A tyrosine on one strand of Veg protein, from Eubacteriales, was the most distinctive residue of the site, meeting five heavy-chain side chains of the starting antibody Fv. All structures and outcomes here were computed, and no affinity was measured.

Target sequence: MQQADIHKVRASVYQQCGRKVLIQLDRGRNKVDIQEGVIQNAYPSVFTILVNDEQEENPPQLLSFSYSDIITRDIRMKLC

Starting design: VH: QVQLQQSGPRLVRPSQTLSLTCAISGDSVSSRRIPKSWIRQSPSRGLEWLGRTYYLLSWINEYAVSVKSRITVNPDTSRNQFTLQLNSVTPEDTALYYCARAGNPYHPDYLAYWGQGTLVTVSS VL: QSALTQPASVSGSPGQSITISCTGTSSNIGLLNTVTWYQQHPDKAPKVLLYYVSYRSSGVSSRFSGSKSGNTASLTISGLQAEDQADYHCSSFPIGGAIVFGGGTKLTVL

Predicted structure:
């Protein structure tokens, strides 16, 4: 069941490579960090998002997440 | 300070396997999220990325389509090295081979450290 | 054929500015800001100048700058100096893919 859910999440993320997303991260202490990025790759166990600095003072970063982070809602993504 | 030192044969016969080794000093080969890559350079093709290995919750291997059927890139954690094996070589595989590593886990998209290069000739 | 297209050569005189282009597609340049520029002197490995289009690597002179418009990235070298004579390579990290390189540009300083 959990493996089947991960498989479905990966398939969805894979189909969305190249799409711009808003990423909502739970930082703890009731703080939420929202960032804009582009889904770059969907590997078997992780996917990557290139996230821009909103103030353009720092270079972009390639962040990695597990597909289980979506299932547990530690990360939420919305297509732009 | 991270340094990459290459070793391996400079002459390989057609149909044999080209094997090269890249030793890393100043950091671990198993450092997370930092890709370790092989690149080659020839006058006719310029710089050509061949493949990489790195750890993102599990080991990831990626290979260029042009060599995917013949290439293996592996870490060797006991010797702090990573290797290239390219099977069934032809004279078209003659090139200057480089190993390279990304700079840090947050910017894995560019090759910050390069080995010294190994000119490999494939000839009878 | 290289995935990214660069002019084969460019030239300039000391003190001038020159620009080297790197053209690809939406999937390898246009939609992501993953372009890297490398400088390569004879008999040496490439060295990173710029990453993520416009960010200079540590120790790189502010004479080197980068930009992107549509599917074309550009490296600009201002105040051209003799030691800038080298090969220049662009690369990108495409959507769903791995690193690709341009064909390289030989810069001659006259």
């Amino acid at each position: 069941m959990q493996q089947a859910d991960i498989h479905k999440v990966r398939a969805s993320v894979y189909q969305q490579c190249g799409r711009k997303v808003l990423i909502q991260l739970d930082r703890g202490r009731n703080k939420v960090d929202i960032q804009e990025g582009v889904i770059q790759n969907a590997y078997p166990s992780v996917f990557t998002i290139l996230v821009n600095d909103e103030q353009e003072e720092n270079p972009p970063q390639l962040l990695s997440f597990s597909y289980s982070d979506i299932i547990t809602r530690d990360i939420r993504m919305k297509l732009c | 300070q991270v340094q990459l030192q290459q070793s391996g044969p400079r002459l390989v016969r057609p149909s044999q396997t080209l094997s090269l080794t890249c030793a890393i000093s100043g950091d671990s080969v198993s450092s997370r999220r930092i890709p370790k890559s092989w690149i080659r350079q020839s006058p006719s093709r310029g710089l050509e990325w061949l493949g990489r290995t790195y750890y993102l919750l599990s080991w990831i291997n990626e290979y260029a389509v042009s060599v995917k059927s013949r290439i293996t890139v592996n870490p060797d954690t006991s010797r702090n090295q990573f290797t290239l094996q390219l099977n069934s070589v032809t004279p078209e595989d003659t090139a200057l081979y480089y190993c390279a590593r990304a700079g840090n886990p947050y910017h894995p998209d560019y090759l910050a450290y390069w080995g010294q290069g190994t000119l490999v000739t494939v000839s009878s | 054929q290289s995935a990214l297209t660069q002019p084969a050569s460019v030239s300039g005189s000391p003190g001038q500015s020159i620009t080297i282009s790197c053209t690809g597609t939406s999937s390898n340049i246009g939609l992501l800001n993953t372009v890297t520029w490398y400088q390569q002197h004879p008999d040496k490995a490439p060295k990173v100048l710029l990453y993520y289009v416009s960010y200079r690597s540590s120790g790189v002179s502010s004479r080197f700058s980068g930009s992107k418009s549509g599917n074309t990235a550009s490296l600009t070298i201002s105040g051209l100096q003799a030691e800038d004579q080298a090969d220049y390579h662009c690369s990108s990290f495409p959507i769903g893919g791995a690193i690709v390189f341009g064909g390289g540009t030989k810069l001659t300083v006259l």

Numbering ran sequentially along each chain rather than by an antibody scheme. The tyrosine, target Y43, hydrogen-bonded to heavy R52, Y54 and E62 and packed against heavy L56 and I60. CDR-H3 lay along target P59 to L62, CDR-L2 covered the target loop at N58 to P60, and the CDR-L3 backbone bonded to target Q40 and N41. Each trial mutated the best design so far, called the template, and was compared with it.

Trial 1 made light Y55T, a variant predicted to bind the target worse. The tyrosine had packed along target N58, P59 and P60 and hydrogen-bonded to the N58 backbone. The variant could not be placed reliably, but threonine was probably too small to cover that loop.

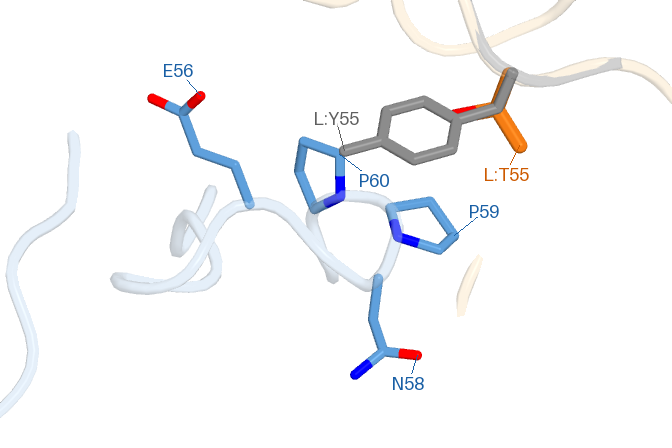
Light Y55T overlaid on the template pose near target E56, N58, P59 and P60, with the old side chain gray, the new orange and target residues blue. The close-ups each come from a single predicted structure, whose polar contacts are dashed; a bond that most other predictions lack is treated as absent in the text.

In trial 2, there was reason to expect that heavy L57W + light Y52W + light Y55E weakened binding. Heavy L57 had touched target S66, and both light-chain tyrosines had covered target P59 and P60. The new pose was uncertain, although trial 1 suggested that losing light Y55 contributed.

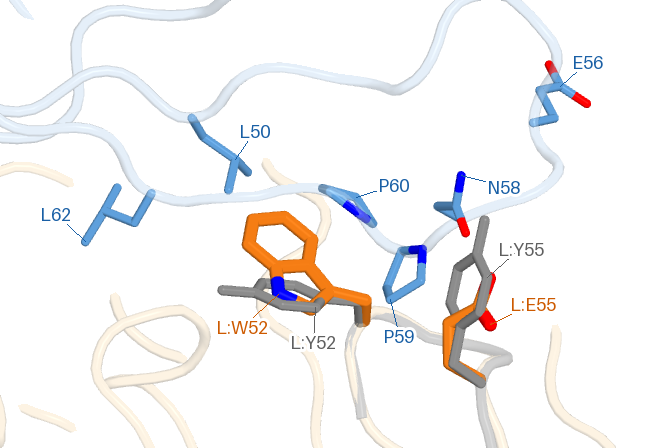
Light Y52W + Y55E overlaid on the template pose near target L50 and N58 to P60.

Trial 3 assessed heavy H107Q; the binder was predicted to outperform the template and replaced it. Glutamine kept the hydrogen bond to the target P60 backbone and the packing on P59, while losing contact with Q61. These contacts did not explain the gain.

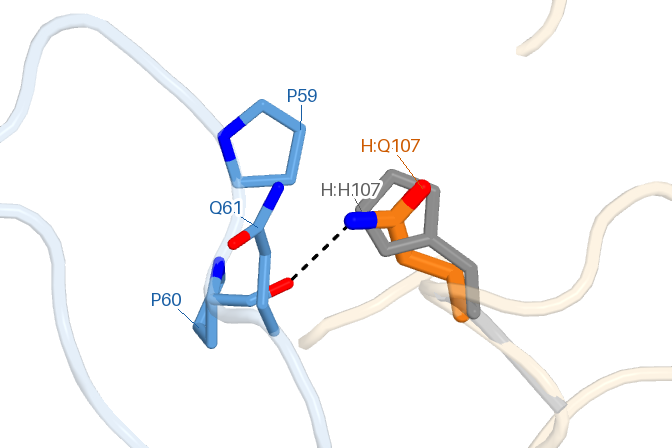
Heavy H107Q beside target P59, P60 and Q61.

In trial 4, heavy Q107N was expected to leave the binder less able to bind. No dependable pose emerged. Asparagine carries the same amide on a chain one carbon shorter, which may have put the target P60 backbone out of reach.

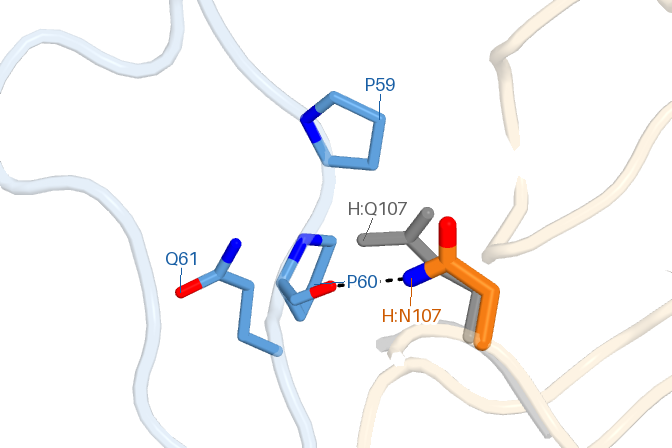
Heavy Q107N beside target P59, P60 and Q61.

With heavy L56N + light F93H in trial 5, the modelled grip loosened sharply. The leucine had packed against target V46 and S64, and the phenylalanine against target Q40. Both replacements were more polar, a plausible cost, but the pose was unresolved and neither was tested alone.

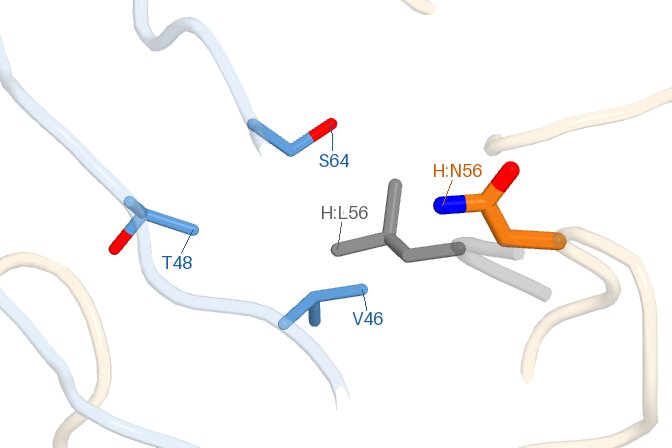
Heavy L56N overlaid on the template pose near target V46, T48 and S64.

Trial 6 combined heavy Q107N + D109G, and this variant was predicted to bind far worse, with no reliable placement. The aspartate had only grazed target Q40, L50 and L62. Because the loss exceeded that from Q107N alone, glycine probably added a cost, perhaps by making CDR-H3 more flexible.

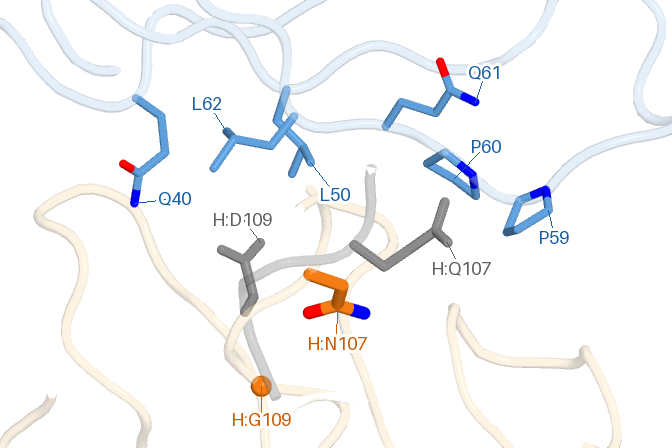
Heavy Q107N + D109G near target Q40, L50 and P59 to L62.

In trial 7, heavy S58T + light F93H + light G96L gave reason to expect much weaker binding. Heavy S58 had brushed target S45, while light F93 and G96 had made backbone hydrogen bonds to target Q40. The variant could not be positioned with confidence. Light F93H, shared with trial 5, was a suspect but had not been isolated.

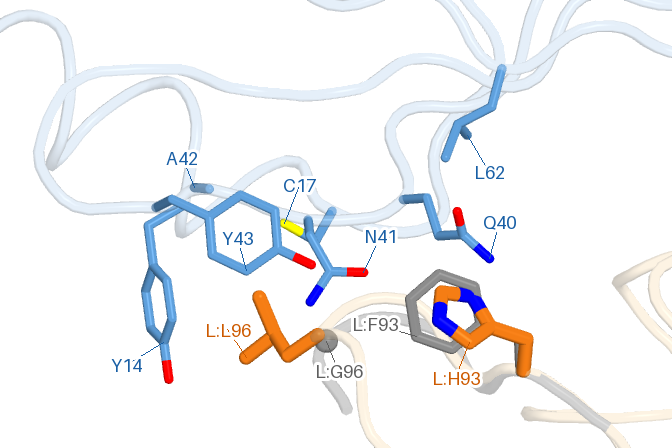
Light F93H + G96L overlaid on the template pose near target Y14, C17, Q40 and L62.

Trial 8 assessed heavy V29I + light S54K; the binder outperformed the template in prediction, and both mutations were kept. Where serine had made no lasting contact, light K54 formed a salt bridge with target E56, and light Y55 gained a hydrogen bond to the E56 backbone. Heavy position 29 stayed off the interface, making the charge pair the likelier cause.

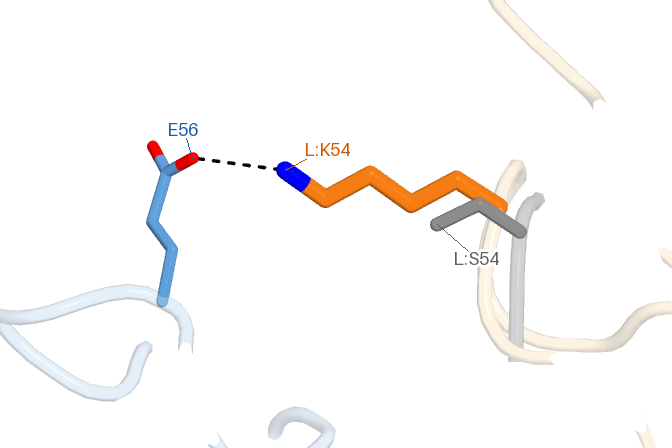
Light S54K beside target E56.

In trial 9, heavy I60E + heavy Q107F + light L32K was expected to leave the binder far less able to bind. No trustworthy pose was found. Charges replaced side chains that had packed on target Y43 (heavy I60) and on target V38, Q40 and L50 (light L32), and phenylalanine lacked the amide suited to the target P60 backbone. Any of these could have contributed.

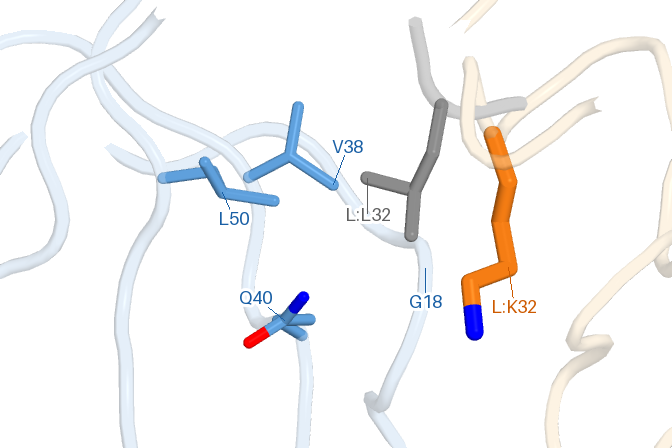
Light L32K near target G18, V38, Q40 and L50.

With heavy P108Q + light L32F + light F93H in trial 10, the predicted grip loosened. Heavy Q108 still packed on target L62, but light F32 left the patch around target V38 and merely grazed G18. Light H93 made no stable contact, and light G96 lost its backbone bond to target Q40. New contacts elsewhere, including heavy Y106 with target L63, apparently did not compensate.

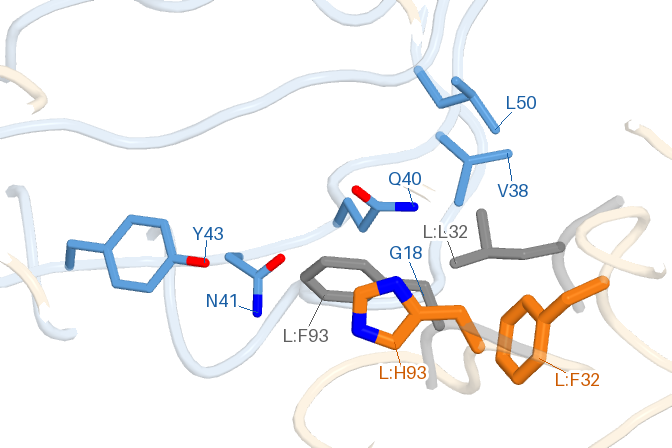
Light L32F + F93H near target G18, V38, Q40 and L50.

Trial 11 made light Y52M, which was predicted to bind about as well as the template and was not kept. Methionine packed on target L50 and P60 as tyrosine had, suggesting that nonpolar bulk mattered more than a ring. Some packing appeared elsewhere, while light Y55 lost its bond to the target E56 backbone.

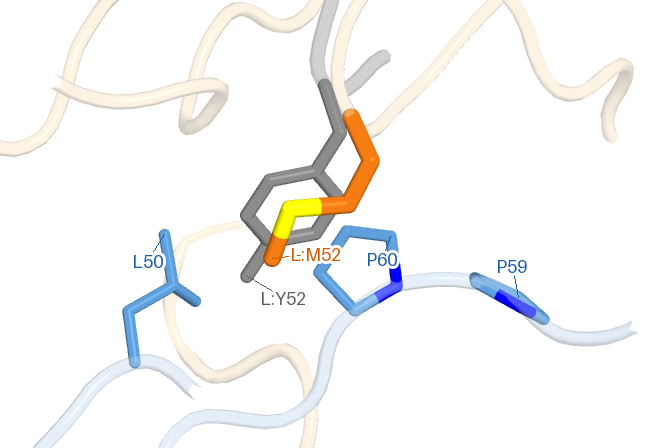
Light Y52M beside target L50, P59 and P60.

In trial 12, there was reason to expect that heavy D109H + light G96L strengthened binding, and the variant became the template. Unlike the loosely engaged aspartate, histidine hydrogen-bonded to target Q40 and packed on L62. Leucine preserved the backbone bond to target Q40 and added nonpolar contact with Y14 and C17. Light P94 and G97 regained backbone bonds to target Q40 and N41, while light F93 released Q40. Either mutation could have driven the gain, but G96L, also present in trial 7, was at least tolerated here.

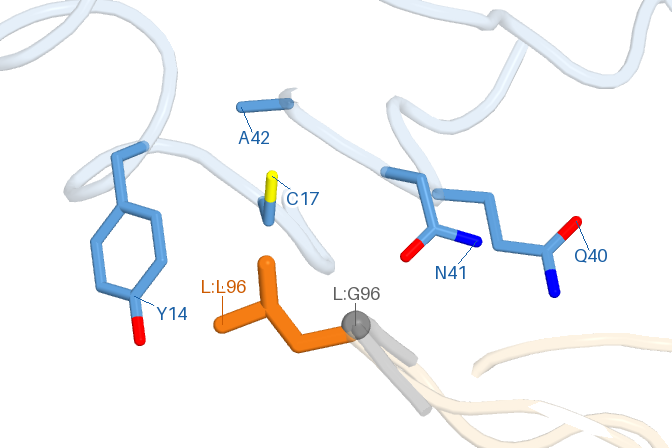
Light G96L near target Y14, C17, Q40 and N41.

Trial 13 assessed light I95V + L96D; the binder was predicted to underperform the template by a wide margin. Valine kept contact with target C17 but not G18. Aspartate lost both the packing on target Y14 and C17 and the backbone bond to Q40, suggesting that a charge suited this nonpolar patch poorly.

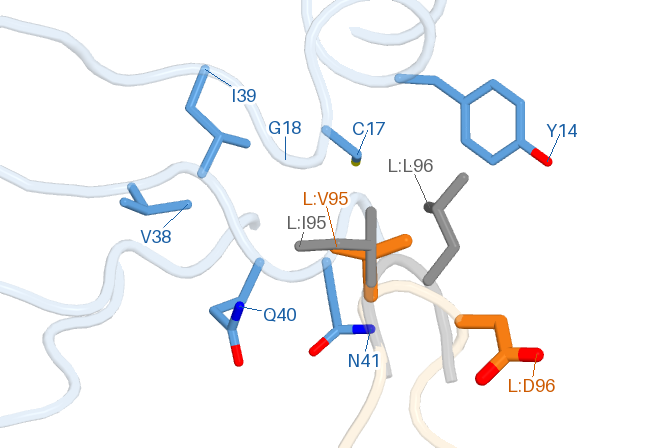
Light I95V + L96D near target Y14, C17, G18, Q40 and N41.

In trial 14, light L32D + Y52R was expected to leave the binder much less able to bind. Both original residues had rested on target L50, with the leucine also covering V38 and Q40 and the tyrosine P60. The pose was indeterminate, but burying charges against this largely nonpolar surface was probably costly.

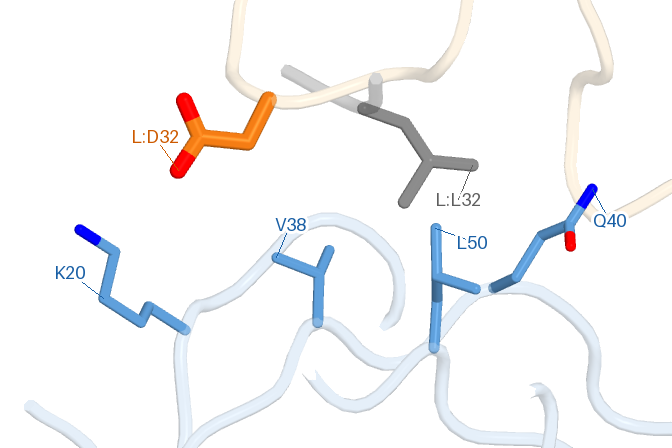
Light L32D overlaid on the template pose near target K20, V38, Q40 and L50.

With heavy Y54F + light Y51M + light P94M in trial 15, the modelled grip tightened, and all three were carried forward. Heavy Y54 had by then only skimmed target Y43, whereas phenylalanine packed against it. Light position 51 lost contact with target P59, light position 94 lost its backbone bond to target Q40, and light Y52 traded target L50 for P59. Closer aromatic packing was a plausible source of the gain, though it was not isolated.

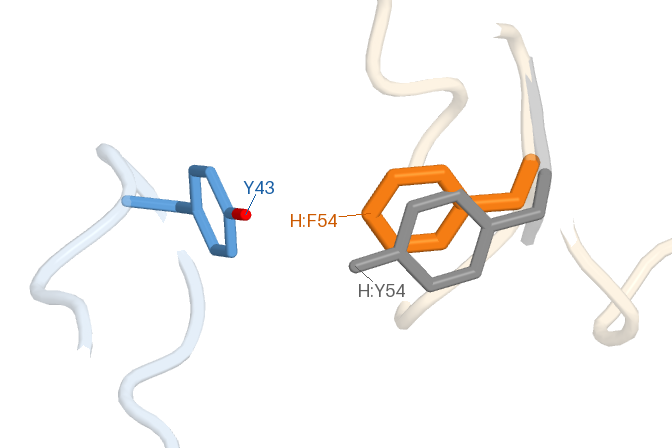
Heavy Y54F beside target Y43.

Trial 16 combined heavy Q107A + light Y52W + light Y55S, a variant predicted to bind worse. Tryptophan packed on target L50, P60 and Q61, but alanine and serine made no persistent contacts, forfeiting hydrogen bonds to the target backbone at E56, N58 and P60. Heavy H109 also disengaged from target Q40 and L62. The loss agreed with the earlier shortenings at heavy 107 and light 55.

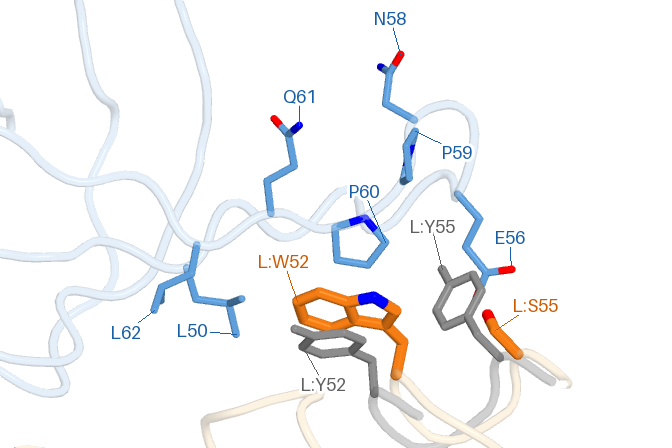
Light Y52W + Y55S near target L50, E56 and N58 to L62.

In trial 17, light K54S + L96G gave reason to expect much weaker binding. Restoring these starting residues removed the salt bridge to target E56 and the contacts with Y14, C17 and Q40. Heavy R52, L56 and L57 also lost contacts, suggesting that one or both light-chain side chains had helped seat the whole Fv.

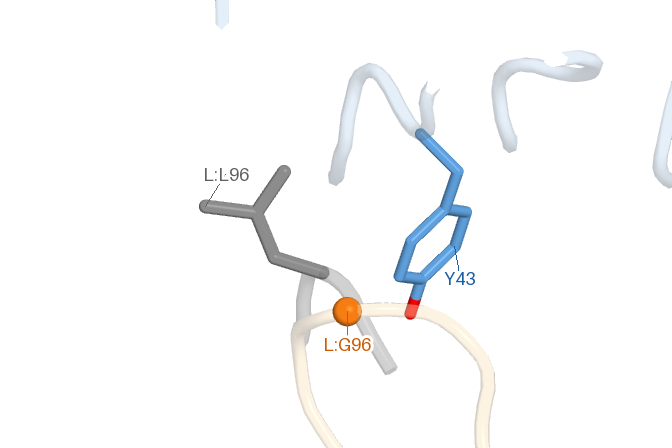
Light L96G, with the template overlaid on the new pose and target Y43 drawn.

Trial 18 assessed heavy L57N + N104D; the binder was predicted to perform like the template, which was retained. Heavy N57 kept contact with target V46 but not S66, and heavy position 104 remained off the interface. A new hydrogen bond from heavy S58 to target S45, with packing of heavy Q107 on target P59, may have offset the loss.

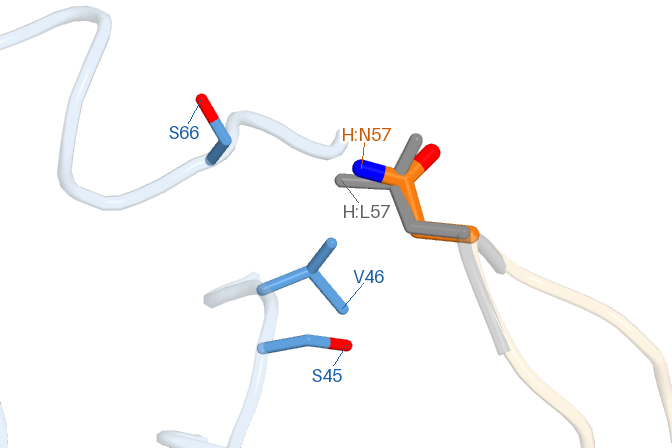
Heavy L57N beside target S45, V46 and S66.

The best design came from trial 15 and carried heavy V29I + Y54F + H107Q + D109H and light Y51M + S54K + P94M + G96L. It was predicted to bind far better than the starting design, with a confidently modelled interface.

Final design: VH: QVQLQQSGPRLVRPSQTLSLTCAISGDSISSRRIPKSWIRQSPSRGLEWLGRTFYLLSWINEYAVSVKSRITVNPDTSRNQFTLQLNSVTPEDTALYYCARAGNPYQPHYLAYWGQGTLVTVSS VL: QSALTQPASVSGSPGQSITISCTGTSSNIGLLNTVTWYQQHPDKAPKVLLMYVKYRSSGVSSRFSGSKSGNTASLTISGLQAEDQADYHCSSFMILGAIVFGGGTKLTVL

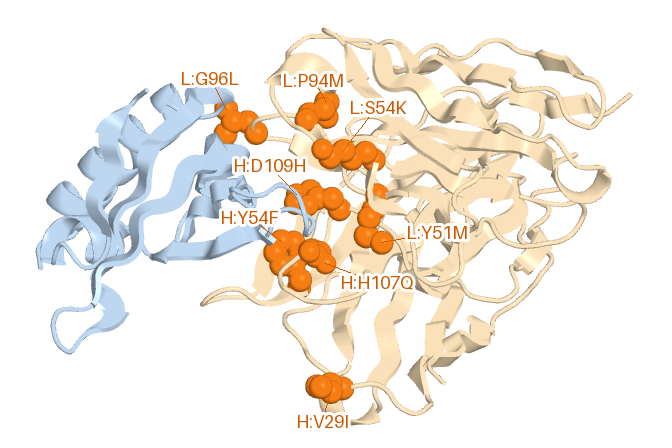
The final complex, with the target pale blue, the binder pale orange and side chains that differ from the start as orange spheres.

Overall, the predictions favored nonpolar packing combined with hydrogen bonds to the target backbone. Target Y43 was best served by heavy F54 and I60 for packing and heavy R52 and E62 for hydrogen bonds, with heavy L56 on nearby target V46. Along target P60 to L62, the preferred CDR-H3 offered backbone pairing from heavy Y106, the reach of glutamine at heavy 107, and a histidine at heavy 109 that also bonded to target Q40. Aliphatic residues suited light 32, against target V38 and L50, and light 95 and 96, against target Y14, C17 and G18. The target loop from E56 to P60 was best matched by a positive charge at light 54, tyrosine at light 55, and tyrosine or methionine at light 52.

The predictions disfavored shorter side chains at heavy 107 and light 55, each tested alone. On the weaker evidence of combined mutations, they also disfavored charges at light 32, 52 and 96 or heavy 60, histidine at light 93, and glycine at heavy 109.